The target is a DUF3575 domain-containing protein from Aquimarina.

Target sequence: MRKIVLILTFMVSLLRTGYSQETITSNQDKIASANYKNSIRLLPLSALYGEINFEYERILKNNFSLLLQAYGDFSNTDVVSNGTLVPESNITAYEIGLEIGGRYYFSKRKNAPKGWFIGAGIIGGYKEVDYNASIFNPRDYDTVMIGGSIKGGYQWVFKSGFTVGAANRIQYTQELSGPMNTYIDVLPEISIGYSW

Starting minibinder: MRYLYDVFPAKDADGRDVTVRIEIDIELDRVDVIITLEYLDGSPPITYIFRKRGIAAGFLLRSQRSFSIEEAKRYALGEDQ

Here is the predicted structure of the unmutated complex.
């Protein structure tokens, strides 16, 4: 971690806290009273591309959190040759995995897990690919996946604890064996869940 | 909407010279990766279509987890035989 980044972050935090605290005691009370520490969410939009995705967030600092995400994915692709519309074969992939990462919340008037955020994480997974066709030689494989992601977005937490988020995610994953494919994805995310 | 992704020379599984044309056709309910092998000797071209169907398939920039464009190339050229 670079010393310059730590110094700048610390200096900004001190300036914000010092001025706000002297002028607005009620703002200190509001910050303290908005003390959500945990959040569990699902990402329903991912179902459109065959993924079930759950995330857990733990607030570590007023602006920082730890994020754990678990997913399962199914993908199917039809193969057609010479322009026929009837599939000659298909290829299916099953993937499961985890992401561990963090979020930085930077809205001036809000604490994590509320407001604008940027996040990043490391992905580890396992994928199995099956070629389901009578003409295919053994092309089936399995592989470990490794990767990373970045995302940016906004999160709402209501008084009840109900939580909604919107983000855009850029994700890079790499197969470590077999064909060693590389995947780059740009994915909109909607999250819904509960914070406490 | 259909657009050209890449064009390059290669050899097929039999060692014959081909021009590989890769096109992506994006519609609301499907995304096609279309790979055409154009033979320099005038043989009829061979076309492979790798199709994913689904609601809003064309709006999501999601890689095909069952295969990549790179795997589609290898399949069309017979390199994983």
């Amino acid at each position: 971690m670079r010393k310059i980044v730590l110094i700048l972050t610390f200096m900004v935090s001190l300036l914000r806290t010092g001025y706000s605290q002297e002028t607005i005691t009620s703002n200190q009370d509001k910050i303290a009273s908005a003390n959500y520490k945990n959040s569990i969410r699902l990402l329903p939009l991912s179902a459109l591309y065959g993924e079930i995705n759950f995330e857990y967030e733990r607030i570590l600092k007023n602006n920082f959190s730890l994020l754990l995400q678990a997913y399962g994915d199914f993908s199917n692709t039809d193969v057609v040759s010479n322009g026929t519309l009837v599939p000659e074969s298909n290829i299916t992939a099953y993937e499961i995995g985890l992401e561990i990462g963090g979020r930085y919340y930077f809205s001036k008037r809000k604490n994590a897990p509320k407001g604008w955020f940027i996040g990043a994480g490391i992905i580890g997974g396992y994928k199995e690919v099956d070629y389901n066709a009578s003409i295919f030689n053994p092309r089936d494989y399995d592989t470990v996946m490794i990767g990373g992601s970045i995302k940016g977005g906004y999160q709402w937490v209501f008084k009840s604890g109900f939580t909604v988020g919107a983000a855009n995610r850029i994700q890079y994953t790499q197969e470590l064996s077999g064909p060693m494919n590389t995947y780059i994805d740009v994915l909109p995310e909607i999250s819904i869940g509960y914070s406490w | 909407m259909r657009y050209l992704y890449d064009v390059f020379p290669a050899k097929d599984a039999d060692g014959r010279d081909v021009t590989v044309r890769i096109e992506i056709d994006i519609e609301l309910d499907r995304v096609d990766v279309i790979i055409t092998l154009e033979y320099l000797d005038g043989s009829p071209p061979i076309t492979y279509i790798f199709r994913k169907r689904g609601i809003a398939a064309g709006f999501l920039l999601r890689s095909q987890r069952s295969f990549s464009i790179e795997e589609a190339k290898r399949y069309a050229l017979g390199e994983d035989q």

Every structure here is a computer model, and every verdict on binding is calculated rather than measured.

## Variant 1: positions 62, 63 and 65

We change the binder's Arg62 to Asn, Ser63 to Glu and Arg65 to Gln, and predicted affinity falls. In the starting design, our baseline, Arg62 forms salt bridges with target Glu51, Asp73 and Asp185, and Arg65 with target Glu95 and Asp185. Ser63 hydrogen-bonds to that same Asp185. The variant cannot be placed reliably, plausibly because it removes positive charge and brings a carboxylate to an acidic patch. We keep the baseline.

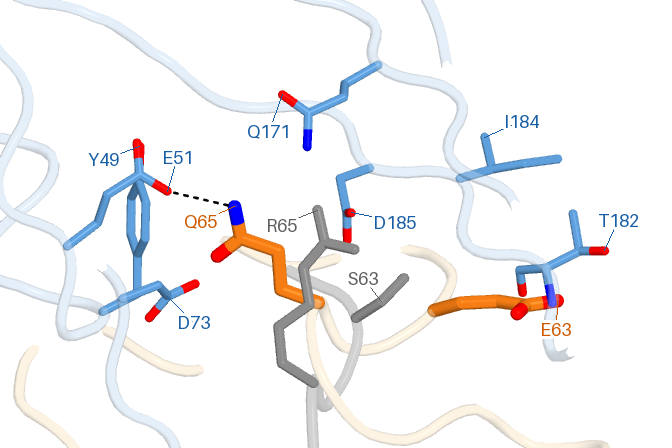
Binder Arg65 to Gln and Ser63 to Glu near target Glu51, Asp73 and Asp185, with old side chains gray, new ones orange and target residues blue. Here and below, any dashes link polar atoms that lie close in one sampled model; the text counts only contacts that most of the models share.

## Variant 2: positions 46, 51 and 71

Ile46 to Asp, Arg51 to Ile and Glu71 to Asp together give a predicted gain. Binder Asp46 rests against target Thr84, while position 51 keeps its backbone pairing with target Asp78. Binder Glu71 hydrogen-bonded to target Tyr131, Tyr141 and Asn181, but lay near the like charge of target Glu175. The shorter Asp keeps only the Asn181 bond and may ease that repulsion, though no mutation is tested alone. All three enter the baseline.

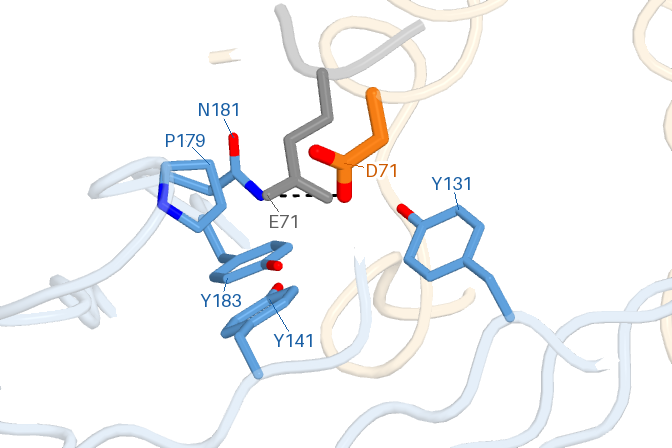
Binder Glu71 to Asp, with target Tyr131, Tyr141 and Asn181.

## Variant 3: positions 60 and 67

With Leu60 to Phe and Phe67 to Gln, predicted affinity falls sharply. In the baseline, binder Leu60 lies against target Tyr49, and binder Phe67 against target Thr77, Ile91 and Tyr131. The variant has no dependable pose. Swapping a well-packed ring for a polar amide could be responsible, as could extra bulk at 60. Neither is kept.

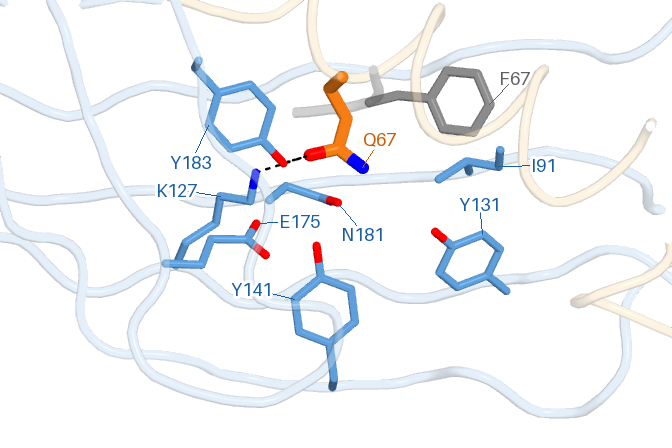
Binder Phe67 to Gln, with target Ile91 and Tyr131.

## Variant 4: position 65

Arg65 to Ser brings a predicted loss. The binder's arginine makes salt bridges with target Glu51 and Glu95, hydrogen-bonds to target Gln171 and leans on target Tyr71. Serine has neither the reach nor the charge for this, which probably explains why the model finds no convincing placement. Arginine stays.

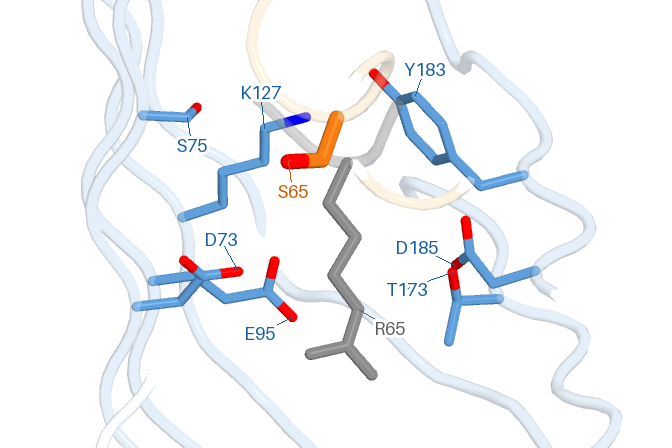
Binder Arg65 to Ser, with target Asp73, Glu95 and Asp185.

## Variant 5: positions 63 and 74

Next come Ser63 to Leu and Arg74 to Leu, and predicted affinity falls. In the baseline, binder Ser63 only grazes target Asp185, and binder Arg74 hydrogen-bonds to target Asn181. Leucine side chains cannot hydrogen-bond and may suit these polar neighbours poorly, but the variant's pose is too uncertain to tell. Both are dropped.

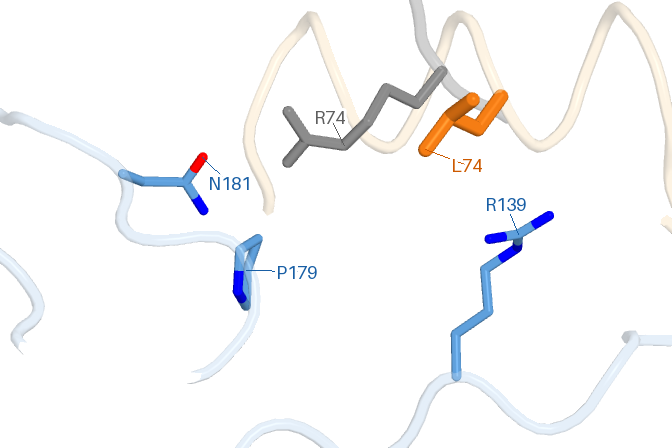
Binder Arg74 to Leu, with target Arg139, Pro179 and Asn181.

## Variant 6: position 46

Asp46 to His leaves predicted affinity about the same. This binder strand residue trades contact with target Thr84 for contact with target Asn82, and binder Tyr75 picks up a hydrogen bond to target Glu88. Position 46 appears tolerant, and the baseline retains Asp.

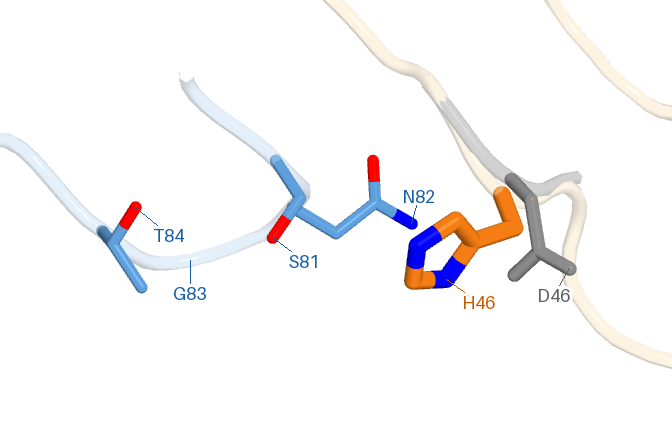
Binder Asp46 to His, with target Asn82 and Thr84.

## Variant 7: positions 55, 65 and 66

Combining Ile55 to Leu, Arg65 to Ile and Ser66 to Pro produces a large predicted loss. Binder Ile55 had no consistent partner, but Arg65 held its salt bridges and Ser66 sat against target Ser75. Isoleucine removes the charge, and proline constrains the loop's backbone. Either might explain why no trustworthy pose emerges. None is carried forward.

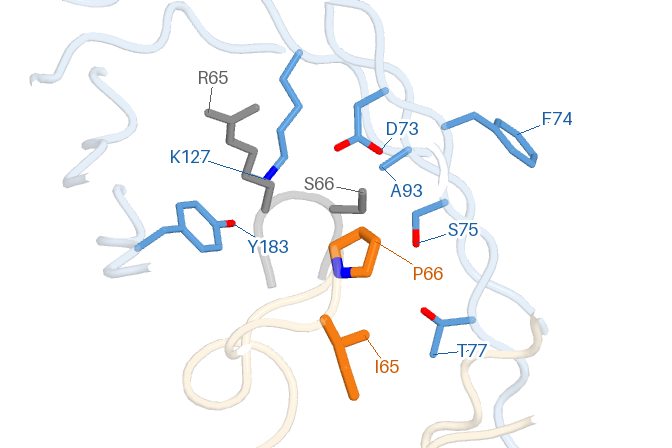
Binder Arg65 to Ile and Ser66 to Pro, laid onto the baseline's pose, with target Asp73, Ser75 and Thr77.

## Variant 8: position 75

When we change Tyr75 to Phe, predicted affinity rises. On the binder's helix, the tyrosine touched target Val79, Val86 and Arg139. Without the hydroxyl, the ring lies against target Phe136, which suggests that a nonpolar aromatic suits this spot. Elsewhere, binder Leu61 gains backbone pairing with target Val186, although binder Arg65 loses its bridge to target Glu51. Phe75 joins the baseline.

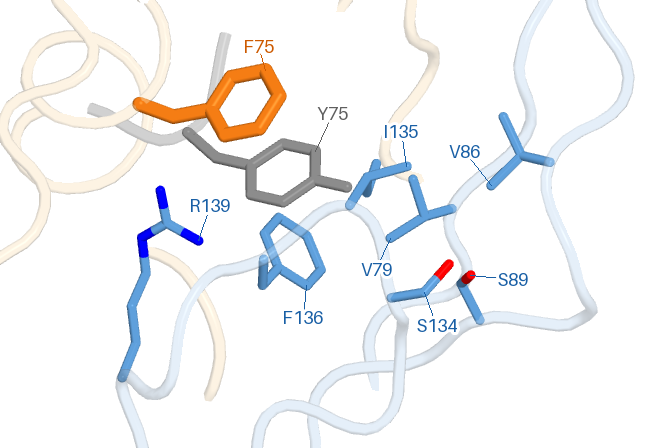
Binder Tyr75 to Phe, with target Val79, Val86, Phe136 and Arg139.

## Variant 9: position 62

Arg62 to Met yields a predicted gain. The binder gives up its salt bridges from this position to target Glu51, Asp73 and Asp185, and methionine instead meets target Lys3, Ile7 and Pro188. The pose shifts: binder Lys52 now hydrogen-bonds to target Thr77 and the backbone of target Asn76, while binder Leu61 loses its backbone pairing. The gain may therefore reflect the new seating as much as the local packing. Met62 is adopted.

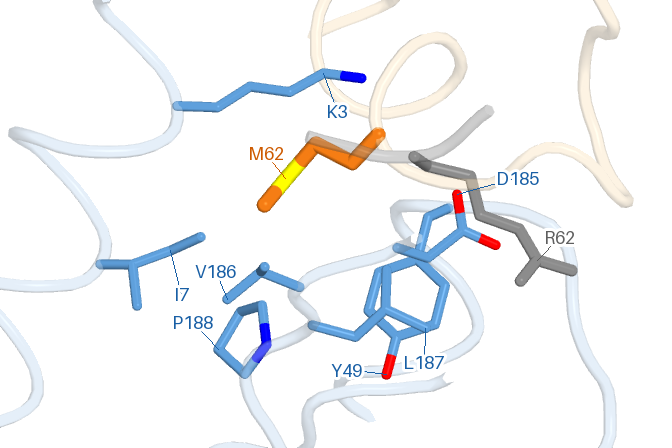
Binder Arg62 to Met, with target Lys3, Ile7 and Pro188.

## Variant 10: positions 60, 64 and 67

We make Leu60 to Asn, Gln64 to Ala and Phe67 to Trp, and predicted affinity falls steeply. Binder Gln64 hydrogen-bonded to target Glu95 and lay against target Tyr183 and Asp185, whereas alanine hardly reaches the surface. Binder Asn60 adds a hydrogen bond to the backbone of target Tyr49, and Trp67 adds one to target Thr77. These apparently cannot offset the losses, which include binder Lys52's bonds to target Asn76 and Thr77. The baseline stands.

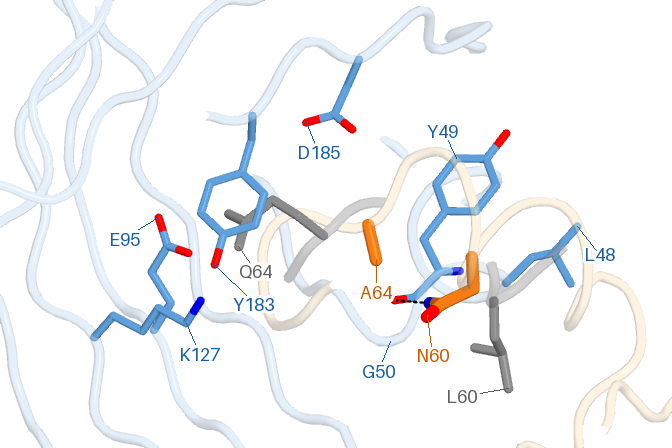
Binder Gln64 to Ala and Leu60 to Asn, with target Tyr49, Glu95, Tyr183 and Asp185.

## Variant 11: positions 58, 62 and 67

Gly58 to Asp, Met62 to Arg and Phe67 to Tyr lead to a large predicted loss. The pose moves, and binder Arg62 merely brushes target Asp185, recovering none of its former salt bridges. Binder Tyr67 leaves target Thr77 for Ile91 and Tyr131, and binder Arg65 loses its bridge to target Glu95. Binder Asp58 finds no regular partner, although replacing glycine could restrict the loop. We cannot separate these effects, and keep none of the mutations.

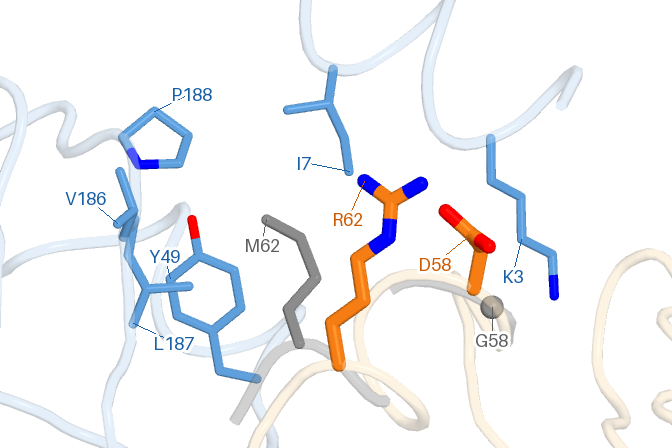
Binder Met62 to Arg and Gly58 to Asp, with target Lys3, Ile7 and Pro188.

## Variant 12: positions 65 and 70

Under Arg65 to Lys and Glu70 to Asp, predicted affinity falls. Binder Lys65 still bridges to target Glu95 and swaps Glu51 for Asp73, but loses arginine's contact with target Tyr71. The shorter binder Asp70 no longer rests on target Asn181 and Tyr183. Charge is conserved at both positions, so shape and reach probably matter at one or both. The baseline is unchanged.

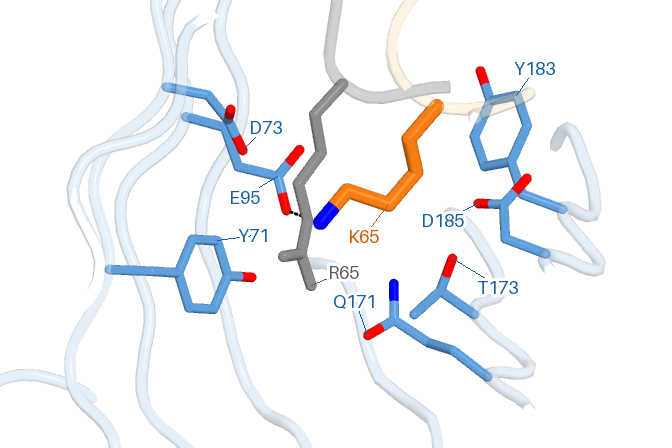
Binder Arg65 to Lys, with target Tyr71, Asp73 and Glu95.

## Variant 13: position 74

Arg74 to Val results in a predicted loss. The binder's arginine stretches along target Tyr131, Pro138 and Pro179, hydrogen-bonding to Tyr131 and the backbone of target Arg139. Valine just skims Tyr131 and Pro179. The site seems to reward a long side chain with a polar tip, which also fits the earlier leucine variant. We retain arginine.

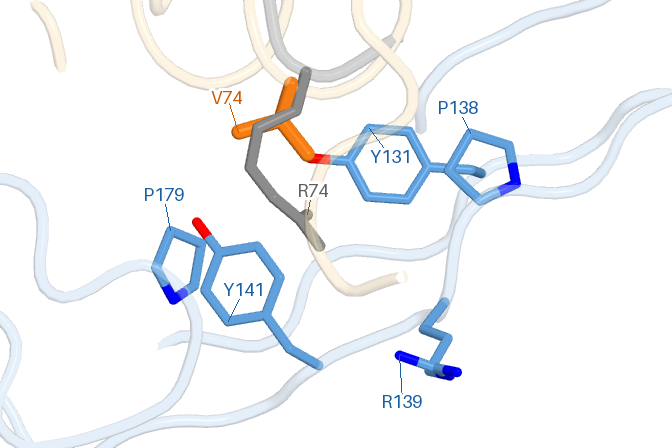
Binder Arg74 to Val, with target Tyr131, Pro138, Arg139 and Pro179.

## Variant 14: positions 45, 60 and 80

After Pro45 to Thr, Leu60 to Ile and Asp80 to Gln, predicted affinity holds roughly steady. Binder Ile60 sits against target Tyr49 as leucine did, and binder positions 45 and 80 have little or no contact before or after. A conservative swap and peripheral changes appear to be tolerated, but they are not carried forward.

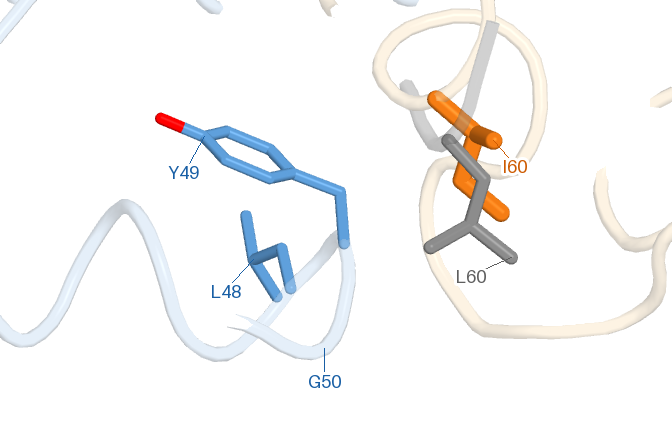
Binder Leu60 to Ile, with target Leu48 and Tyr49.

## Variant 15: positions 62 and 64

Pairing Met62 to Arg with Gln64 to Asn gives a predicted gain. The pose shifts, and binder Arg62 regains its salt bridges with target Glu51, Asp73 and Asp185, while lying against target Tyr49 and Leu187. Binder position 64 turns from target Glu95 and Asp185 to hydrogen-bond with target Ser75 and Thr77. Since methionine beat arginine when position 64 was Gln, the value of Arg62 seems to depend on its neighbours. Both mutations enter the baseline.

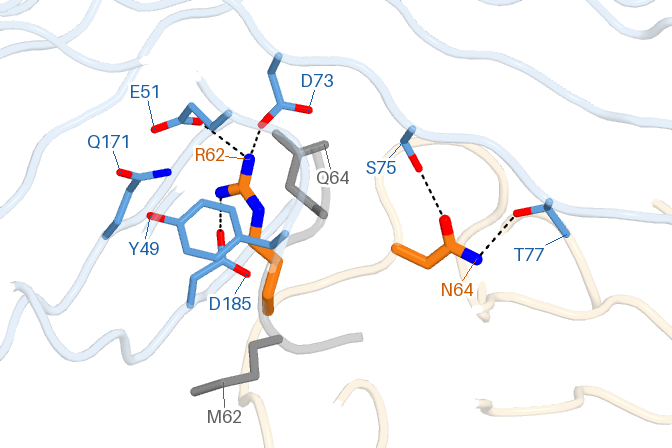
Binder Met62 to Arg and Gln64 to Asn, with target Glu51, Asp73, Ser75, Thr77 and Asp185.

## Variant 16: position 64

With Asn64 to His, predicted affinity falls sharply. The binder's hydrogen bonds from this position to target Ser75 and Thr77 disappear, and histidine makes only glancing contact with target Tyr183. Its bulkier ring presumably cannot meet those hydroxyls as the small amide does. Asparagine stays.

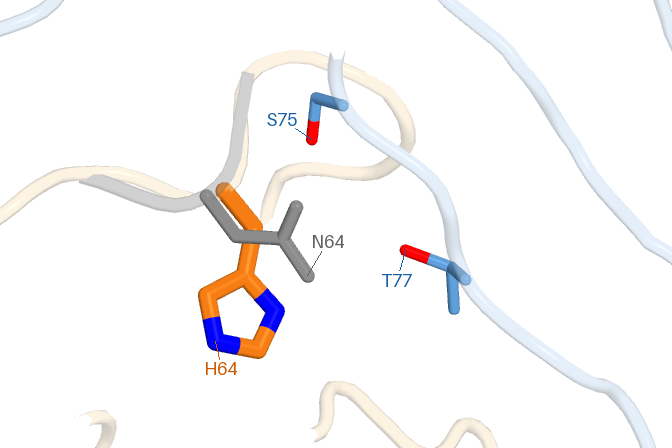
Binder Asn64 to His, with target Ser75 and Thr77.

## The resulting design

The best design is variant 15: MRYLYDVFPAKDADGRDVTVRIEIDIELDRVDVIITLEYLDGSPPDTYIFIKRGIAAGFLLRSNRSFSIEDAKRFALGEDQ

It carries Ile46 to Asp, Arg51 to Ile, Gln64 to Asn, Glu71 to Asp and Tyr75 to Phe. Its interface is modelled with confidence, and its predicted affinity is far above the starting design's.

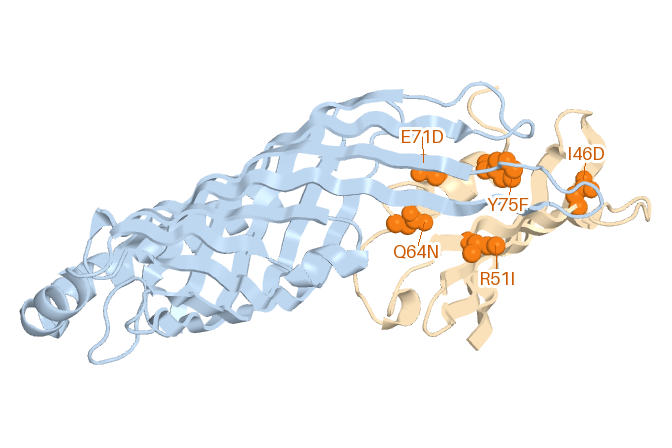
The final complex, with the target pale blue, the binder pale orange and side chains that differ from the start as orange spheres.

So what do the predictions favor against this target? They favor a binder strand whose residues 47, 49 and 51 pair through the backbone with target Asn82, Val80 and Asp78, beside a loop matched to the target's acidic patch. In that loop, Arg65 bridges to target Glu95 and Asp185, and every variant replacing it fares worse. Arg62 serves the same patch when accompanied by Asn64, although methionine offers another seating. Small polar side chains at binder positions 63, 64 and 66 supply hydrogen bonds to target Asp185, Ser75 and Thr77.

Around this polar centre, the models favor Leu or Ile at binder position 60 against target Tyr49, Phe at 67 against target Ile91 and Tyr131, and Phe at 75 against target Phe136. On the binder's helix, Asp71 and the long Arg74 both hydrogen-bond to target Asn181.

The predictions argue against removing the charge at binder position 65, putting histidine at 64, or placing a short hydrophobic residue at 74. Replacing Ser63 or Phe67, or putting proline at 66, also looks risky, though those mutations were only tried alongside others.